The target is a thioesterase domain-containing protein from Corynebacterium.

Target sequence: MEMDFSKLMELRDRQLTDDELAYLNAHHVEFDSFIGLHFTAFGPEKITATVEADPRHHQPAGQVNGGVFCAIGESMGSYAGYAAAGAPVVGMNNNTDLIRSVTSGTIEAEASPVHLGRRTQIWRIEMKQGGKIVAITTLRTMVMA

Starting binder sequence: MTEEERLRHRAEIMVFIIIVFALRRGKSKEEIERIVARLARYFPEMRSAIEQATEKQLEKRLS

All structures and outcomes below are computed predictions, plausible but untested by experiment.

What happens when the starting binder receives Arg24Asp in its first helix?

Result: Predicted affinity falls, and the starting binder remains the current lead. Arg24 forms a salt bridge with target Glu20, hydrogen-bonds to the backbone of target Leu11 and rests against target Arg12. With aspartate, the binder cannot be placed reliably, so repulsion from Glu20 is only a plausible explanation.

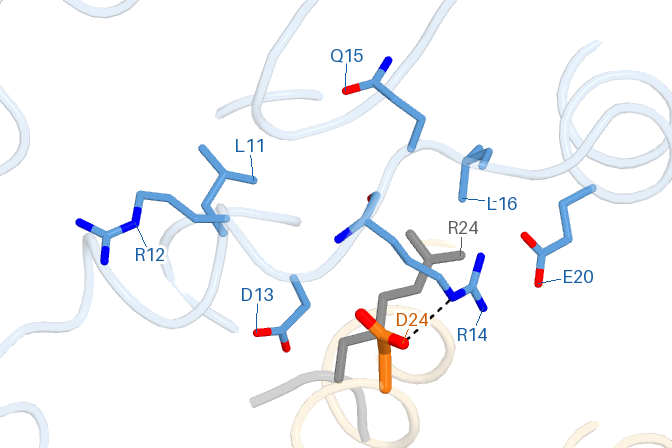
Arg24Asp, with the old side chain in gray, the new one in orange, and target residues including Leu11, Arg12 and Glu20 in blue. Dashes in these pictures mark polar contacts in a single prediction; the text counts only contacts that most of the models share.

How does Ile13Leu, also in the first helix, fare?

Result: This design is predicted to bind better and becomes the current lead. The side chain stays against target His27 but trades target Leu24 for Tyr79. Leucine's different branching may suit these rings, although binder Met1 and Arg25 lose some packing elsewhere.

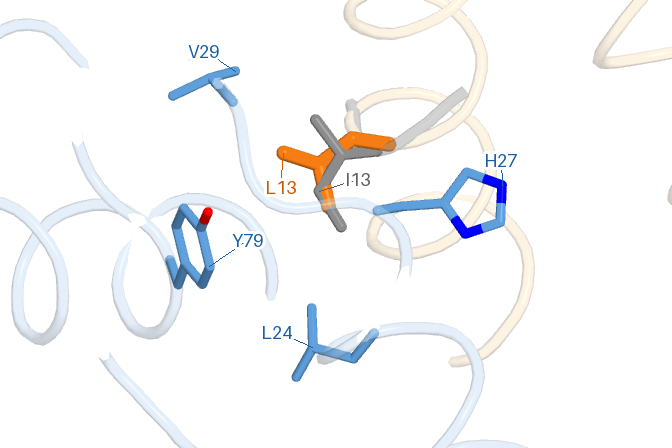
Ile13Leu beside target Leu24, His27, Val29 and Tyr79.

What comes of Tyr42Leu/Lys56Ala, in the second and third helices?

Result: Predicted affinity rises, and both replacements are carried forward. Tyr42 lies against target Met144 and Ala145, with a hydrogen bond to the latter's backbone, whereas leucine sits on the nonpolar Pro88 and Met144. Nearby, binder Phe43 gains contact with target Met144, and binder Arg38 with target Ala145. Position 56 has no consistent target contact either way, so leucine is the likelier contributor, though its effect is not isolated.

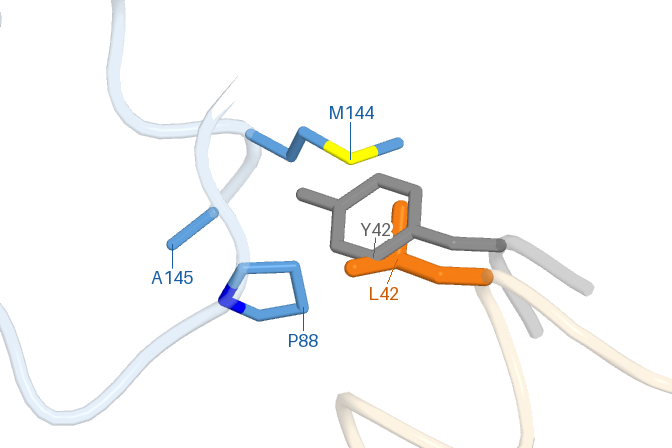
Tyr42Leu beside target Pro88, Met144 and Ala145.

What does Leu62Ile do near the end of the third helix?

Result: Predicted affinity is about the same, and the current lead stays. Leucine touches target Met3, while isoleucine finds no lasting partner, suggesting that this contact contributes little.

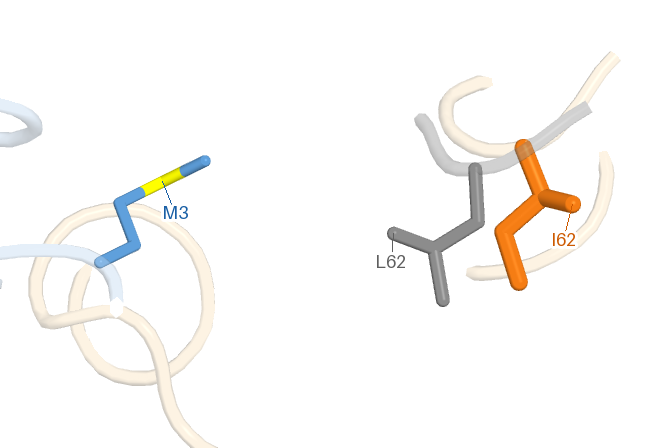
Leu62Ile near target Met3.

How does the binder respond to Phe43Ser, in the loop after its second helix?

Result: It is predicted to bind worse, so Phe43 is kept. The ring covers target Pro88 and Met144, and the small, polar serine holds on to neither. Lost hydrophobic packing is the likely cost.

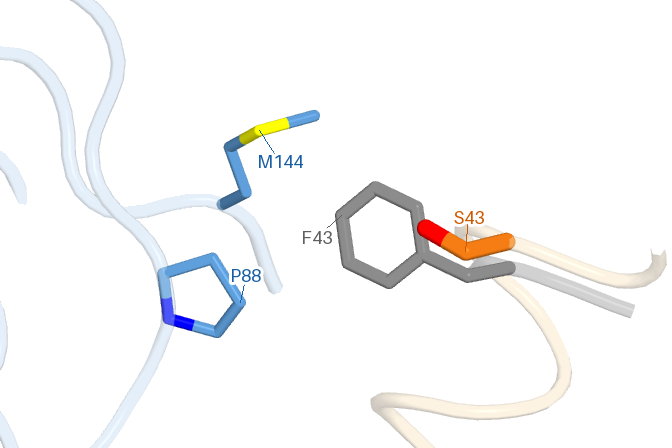
Phe43Ser near target Pro88 and Met144.

What about Leu42Met in the second helix?

Result: Predicted affinity is essentially unchanged, and Leu42 remains. Methionine meets the same target residues, Pro88 and Met144, although binder Arg38 loses its packing against target Ala145. Either nonpolar side chain appears to suit this patch.

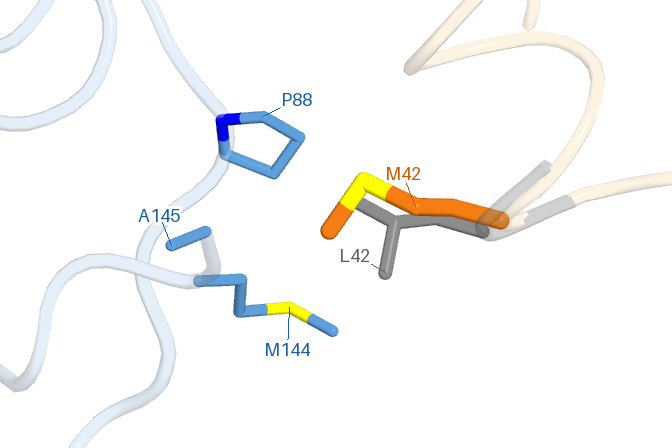
Leu42Met beside target Pro88, Met144 and Ala145.

What follows from Arg25Trp/Phe43Met, in the first helix and the loop after the second?

Result: Predicted affinity is much lower, and neither replacement is kept. Arg25 hydrogen-bonds to the backbone of target Ala83; tryptophan gives up that bond and lies against target Gly43, Pro44 and Ala83. Met43 retains target Pro88 but loses Met144. The binder also gains contacts with target Phe5, Leu8 and Leu11 while losing others with His28, Glu30 and Tyr79. This suggests a shifted pose, which cannot be assigned to either replacement alone.

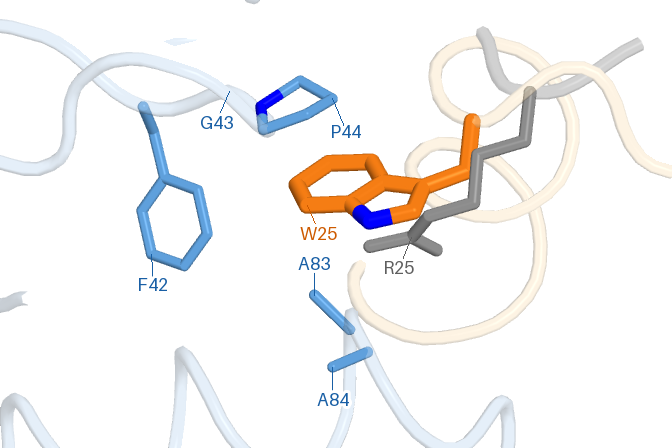
Arg25Trp near target Gly43, Pro44, Ala83 and Ala84, with the old binder laid onto the new pose.

How do the neighboring replacements Leu42Val/Phe43Ile fare at the end of the second helix?

Result: The design is predicted to bind worse than the current lead and is set aside. Both original residues touch target Pro88 and Met144. Valine instead meets Met144 and Ala145, and isoleucine has no stable contact. These smaller, beta-branched side chains may cover Pro88 poorly, though their separate effects are unknown.

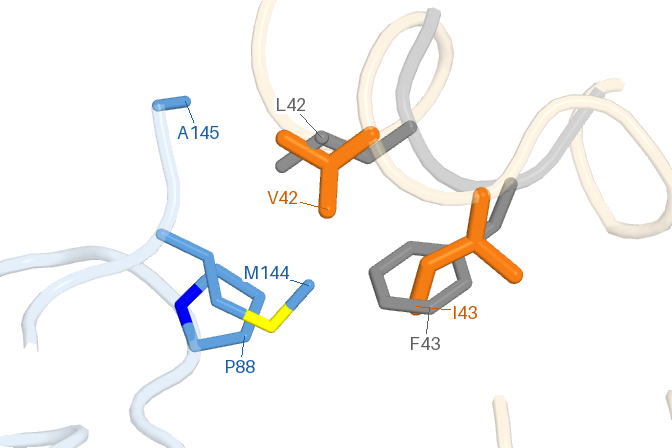
Leu42Val/Phe43Ile beside target Pro88, Met144 and Ala145.

What is the effect of Ile17Met in the first helix?

Result: Predicted affinity falls, so Ile17 stays. Isoleucine nestles among target Leu24, Tyr79, Tyr82 and Ala83, and methionine exchanges Ala83 for target Phe42. The contacts alone do not explain the decline, although the longer, more flexible chain may cost more to hold in place.

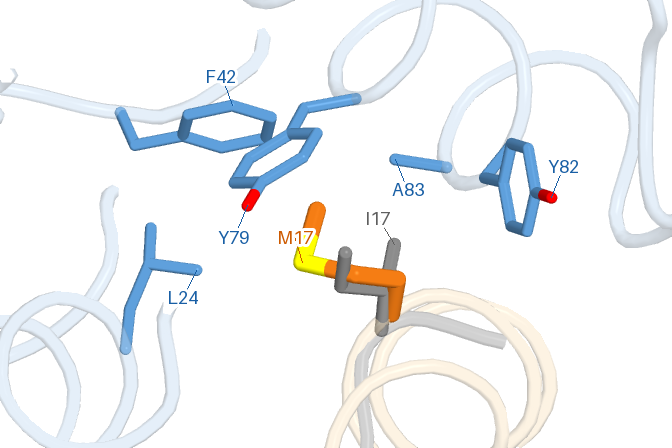
Ile17Met among target Leu24, Phe42, Tyr79, Tyr82 and Ala83.

What does His9Ser do earlier in that helix?

Result: The design is predicted to bind about as well, and His9 is retained. Histidine leans on target His27 and hydrogen-bonds to the backbone of His27 and His28, whereas serine only grazes them. These interactions seem dispensable.

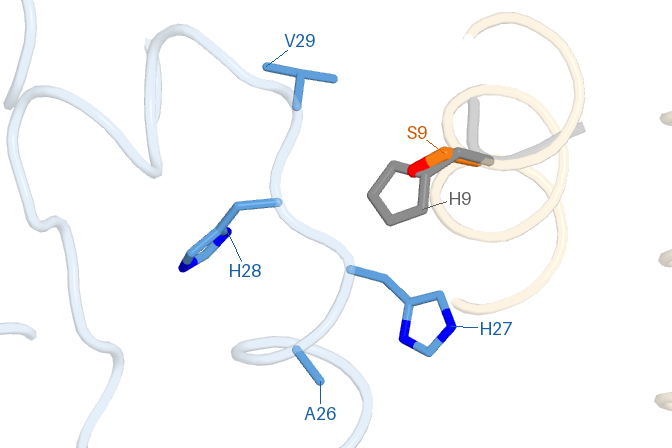
His9Ser beside target Ala26, His27, His28 and Val29.

What happens with Arg10His/Arg25Lys, both in the first helix?

Result: Predicted affinity is higher, making this design the current lead. His10 settles against target Val29, which arginine only brushed. Lys25 keeps the hydrogen bond to the backbone of target Ala83 and forms another to Ala84, where arginine simply packed. Its amine plausibly suits the exposed carbonyls at the end of that target helix, but either replacement could account for the gain.

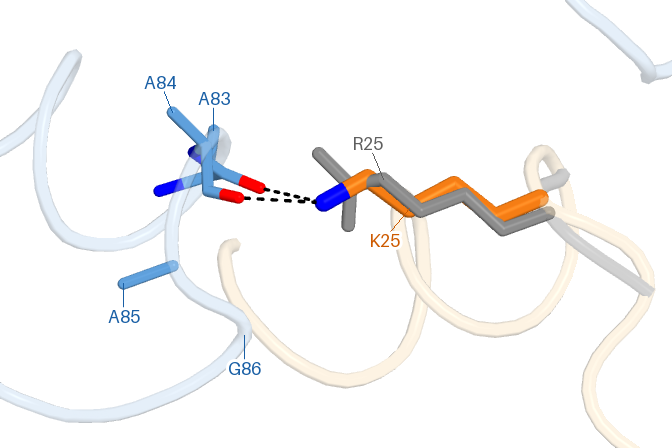
Arg25Lys beside target Ala83, Ala84, Ala85 and Gly86.

How does Phe21Gln/Leu39Met, spanning the first and second helices, compare?

Result: Predicted affinity falls sharply, and the pair is dropped. In the current lead, Phe21 sits among target Leu16, Phe42, Gly43 and Ala83, and Leu39 touches target Pro88. The new design has no dependable modelled arrangement on the target. Putting a polar amide in place of a well-packed ring is a plausible cause, but Leu39Met may contribute.

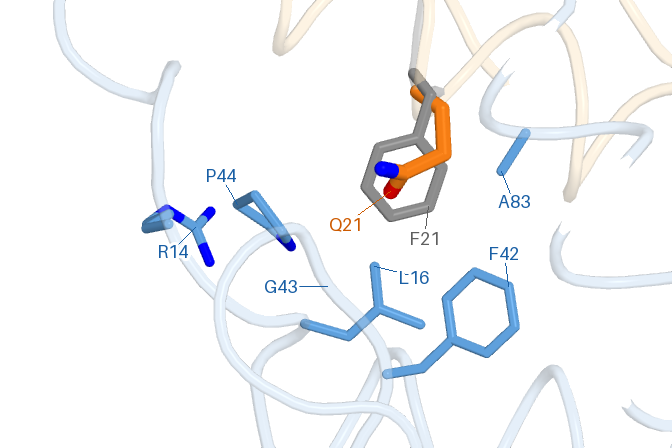
Phe21Gln near target Leu16, Phe42, Gly43 and Ala83.

What comes of Arg61Tyr in the third helix?

Result: Predicted affinity is lower, so Arg61 remains. Its salt bridge with target Glu20 becomes a hydrogen bond from tyrosine, which also touches target Leu11. The added packing apparently does not make up for the lost charge pairing.

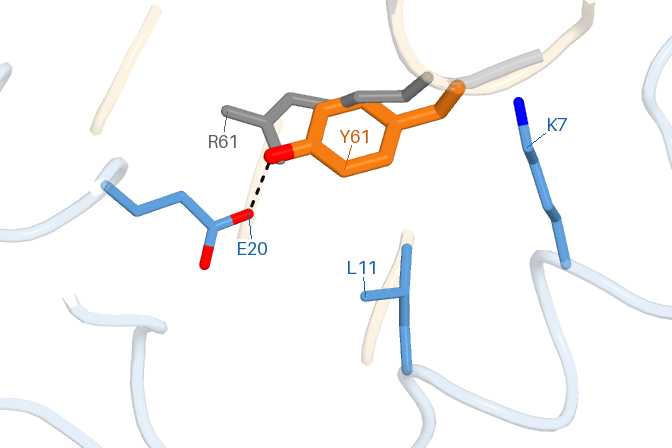
Arg61Tyr near target Lys7, Leu11 and Glu20.

How does the binder respond to Ile18Leu in its first helix?

Result: It is predicted to bind far worse, and Ile18 is kept. Isoleucine spans target Tyr82, Gly86, Ala87 and Pro88, while leucine reaches only Tyr82 and Gly86. Binder Met14 gains a backbone hydrogen bond to target Tyr82 but leaves Pro88, and binder Phe16 and Arg38 also lose contacts. Since the two side chains are isomers, shape probably matters more here than hydrophobicity alone.

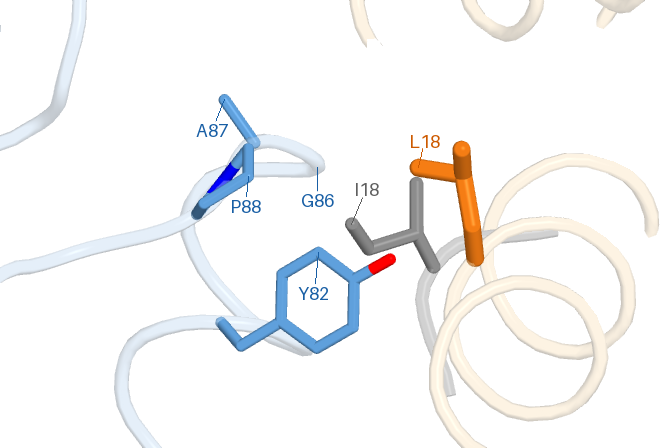
Ile18Leu beside target Tyr82, Gly86, Ala87 and Pro88.

What about His9Arg in the first helix?

Result: Predicted affinity holds roughly steady, and the current lead is unchanged. Arginine hydrogen-bonds to the target backbone at Ala26 and His28 instead of His27 and His28, while binder Arg38 loses its bond to target Met144. Together with the serine design, this suggests a tolerant position.

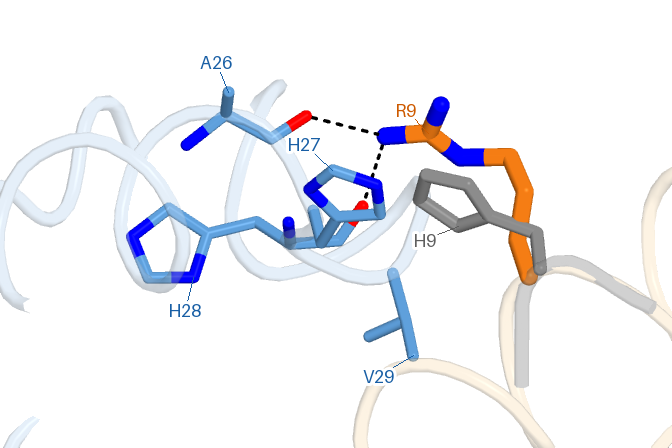
His9Arg beside target Ala26, His27, His28 and Val29.

What is the effect of Ile35Met in the second helix?

Result: The design is predicted to bind worse, so Ile35 stays. Methionine presses against target Gly86, which isoleucine scarcely reaches, and binder Lys29 picks up target Phe5. However, binder Met14 loses packing with target Pro88, as does binder Arg24 with target Leu11. The longer side chain may disturb more useful contacts than it adds.

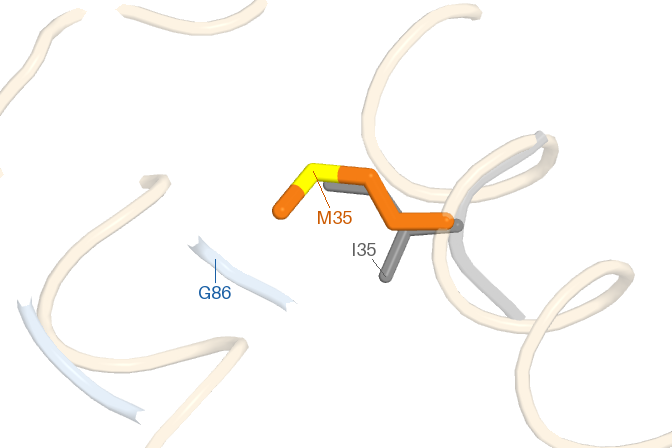
Ile35Met near target Gly86.

The best design overall carries Arg10His/Ile13Leu/Arg25Lys/Tyr42Leu/Lys56Ala. It is predicted to bind far better than the starting binder, and its interface is modelled with confidence.

Final binder sequence: MTEEERLRHHAELMVFIIIVFALRKGKSKEEIERIVARLARLFPEMRSAIEQATEAQLEKRLS

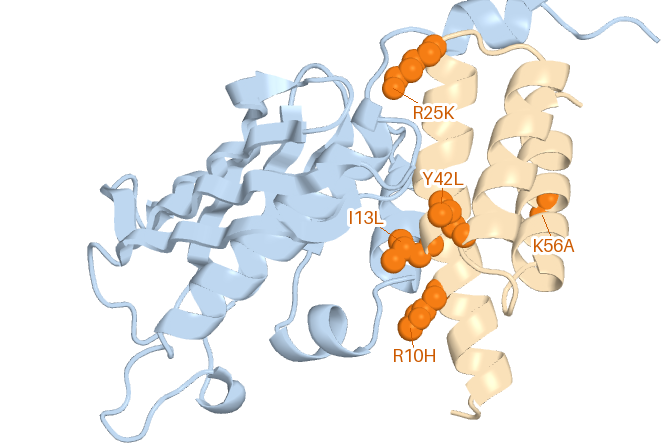
The final complex, with the target in pale blue, the binder in pale orange, and side chains that differ from the start as orange spheres.

Against this target, the predictions favor a closely fitted hydrophobic face on the binder's first helix: Leu13 against target His27 and Tyr79, Ile17 and Ile18 around target Tyr82, and probably an aromatic ring at position 21. They also favor covering target Pro88 and Met144 with leucine or methionine at binder position 42 and phenylalanine at 43.

Around this core, the preferred binder residues are positively charged: Arg24 and Arg61 pair with target Glu20, and Lys25, tested only together with His10, bonds to the target backbone at Ala83 and Ala84. Binder positions 9 and 62 tolerate the replacements tried. The predictions argue against an acid at 24, tyrosine at 61, a small polar residue at 43, methionine at 17 or 35, and especially leucine at 18.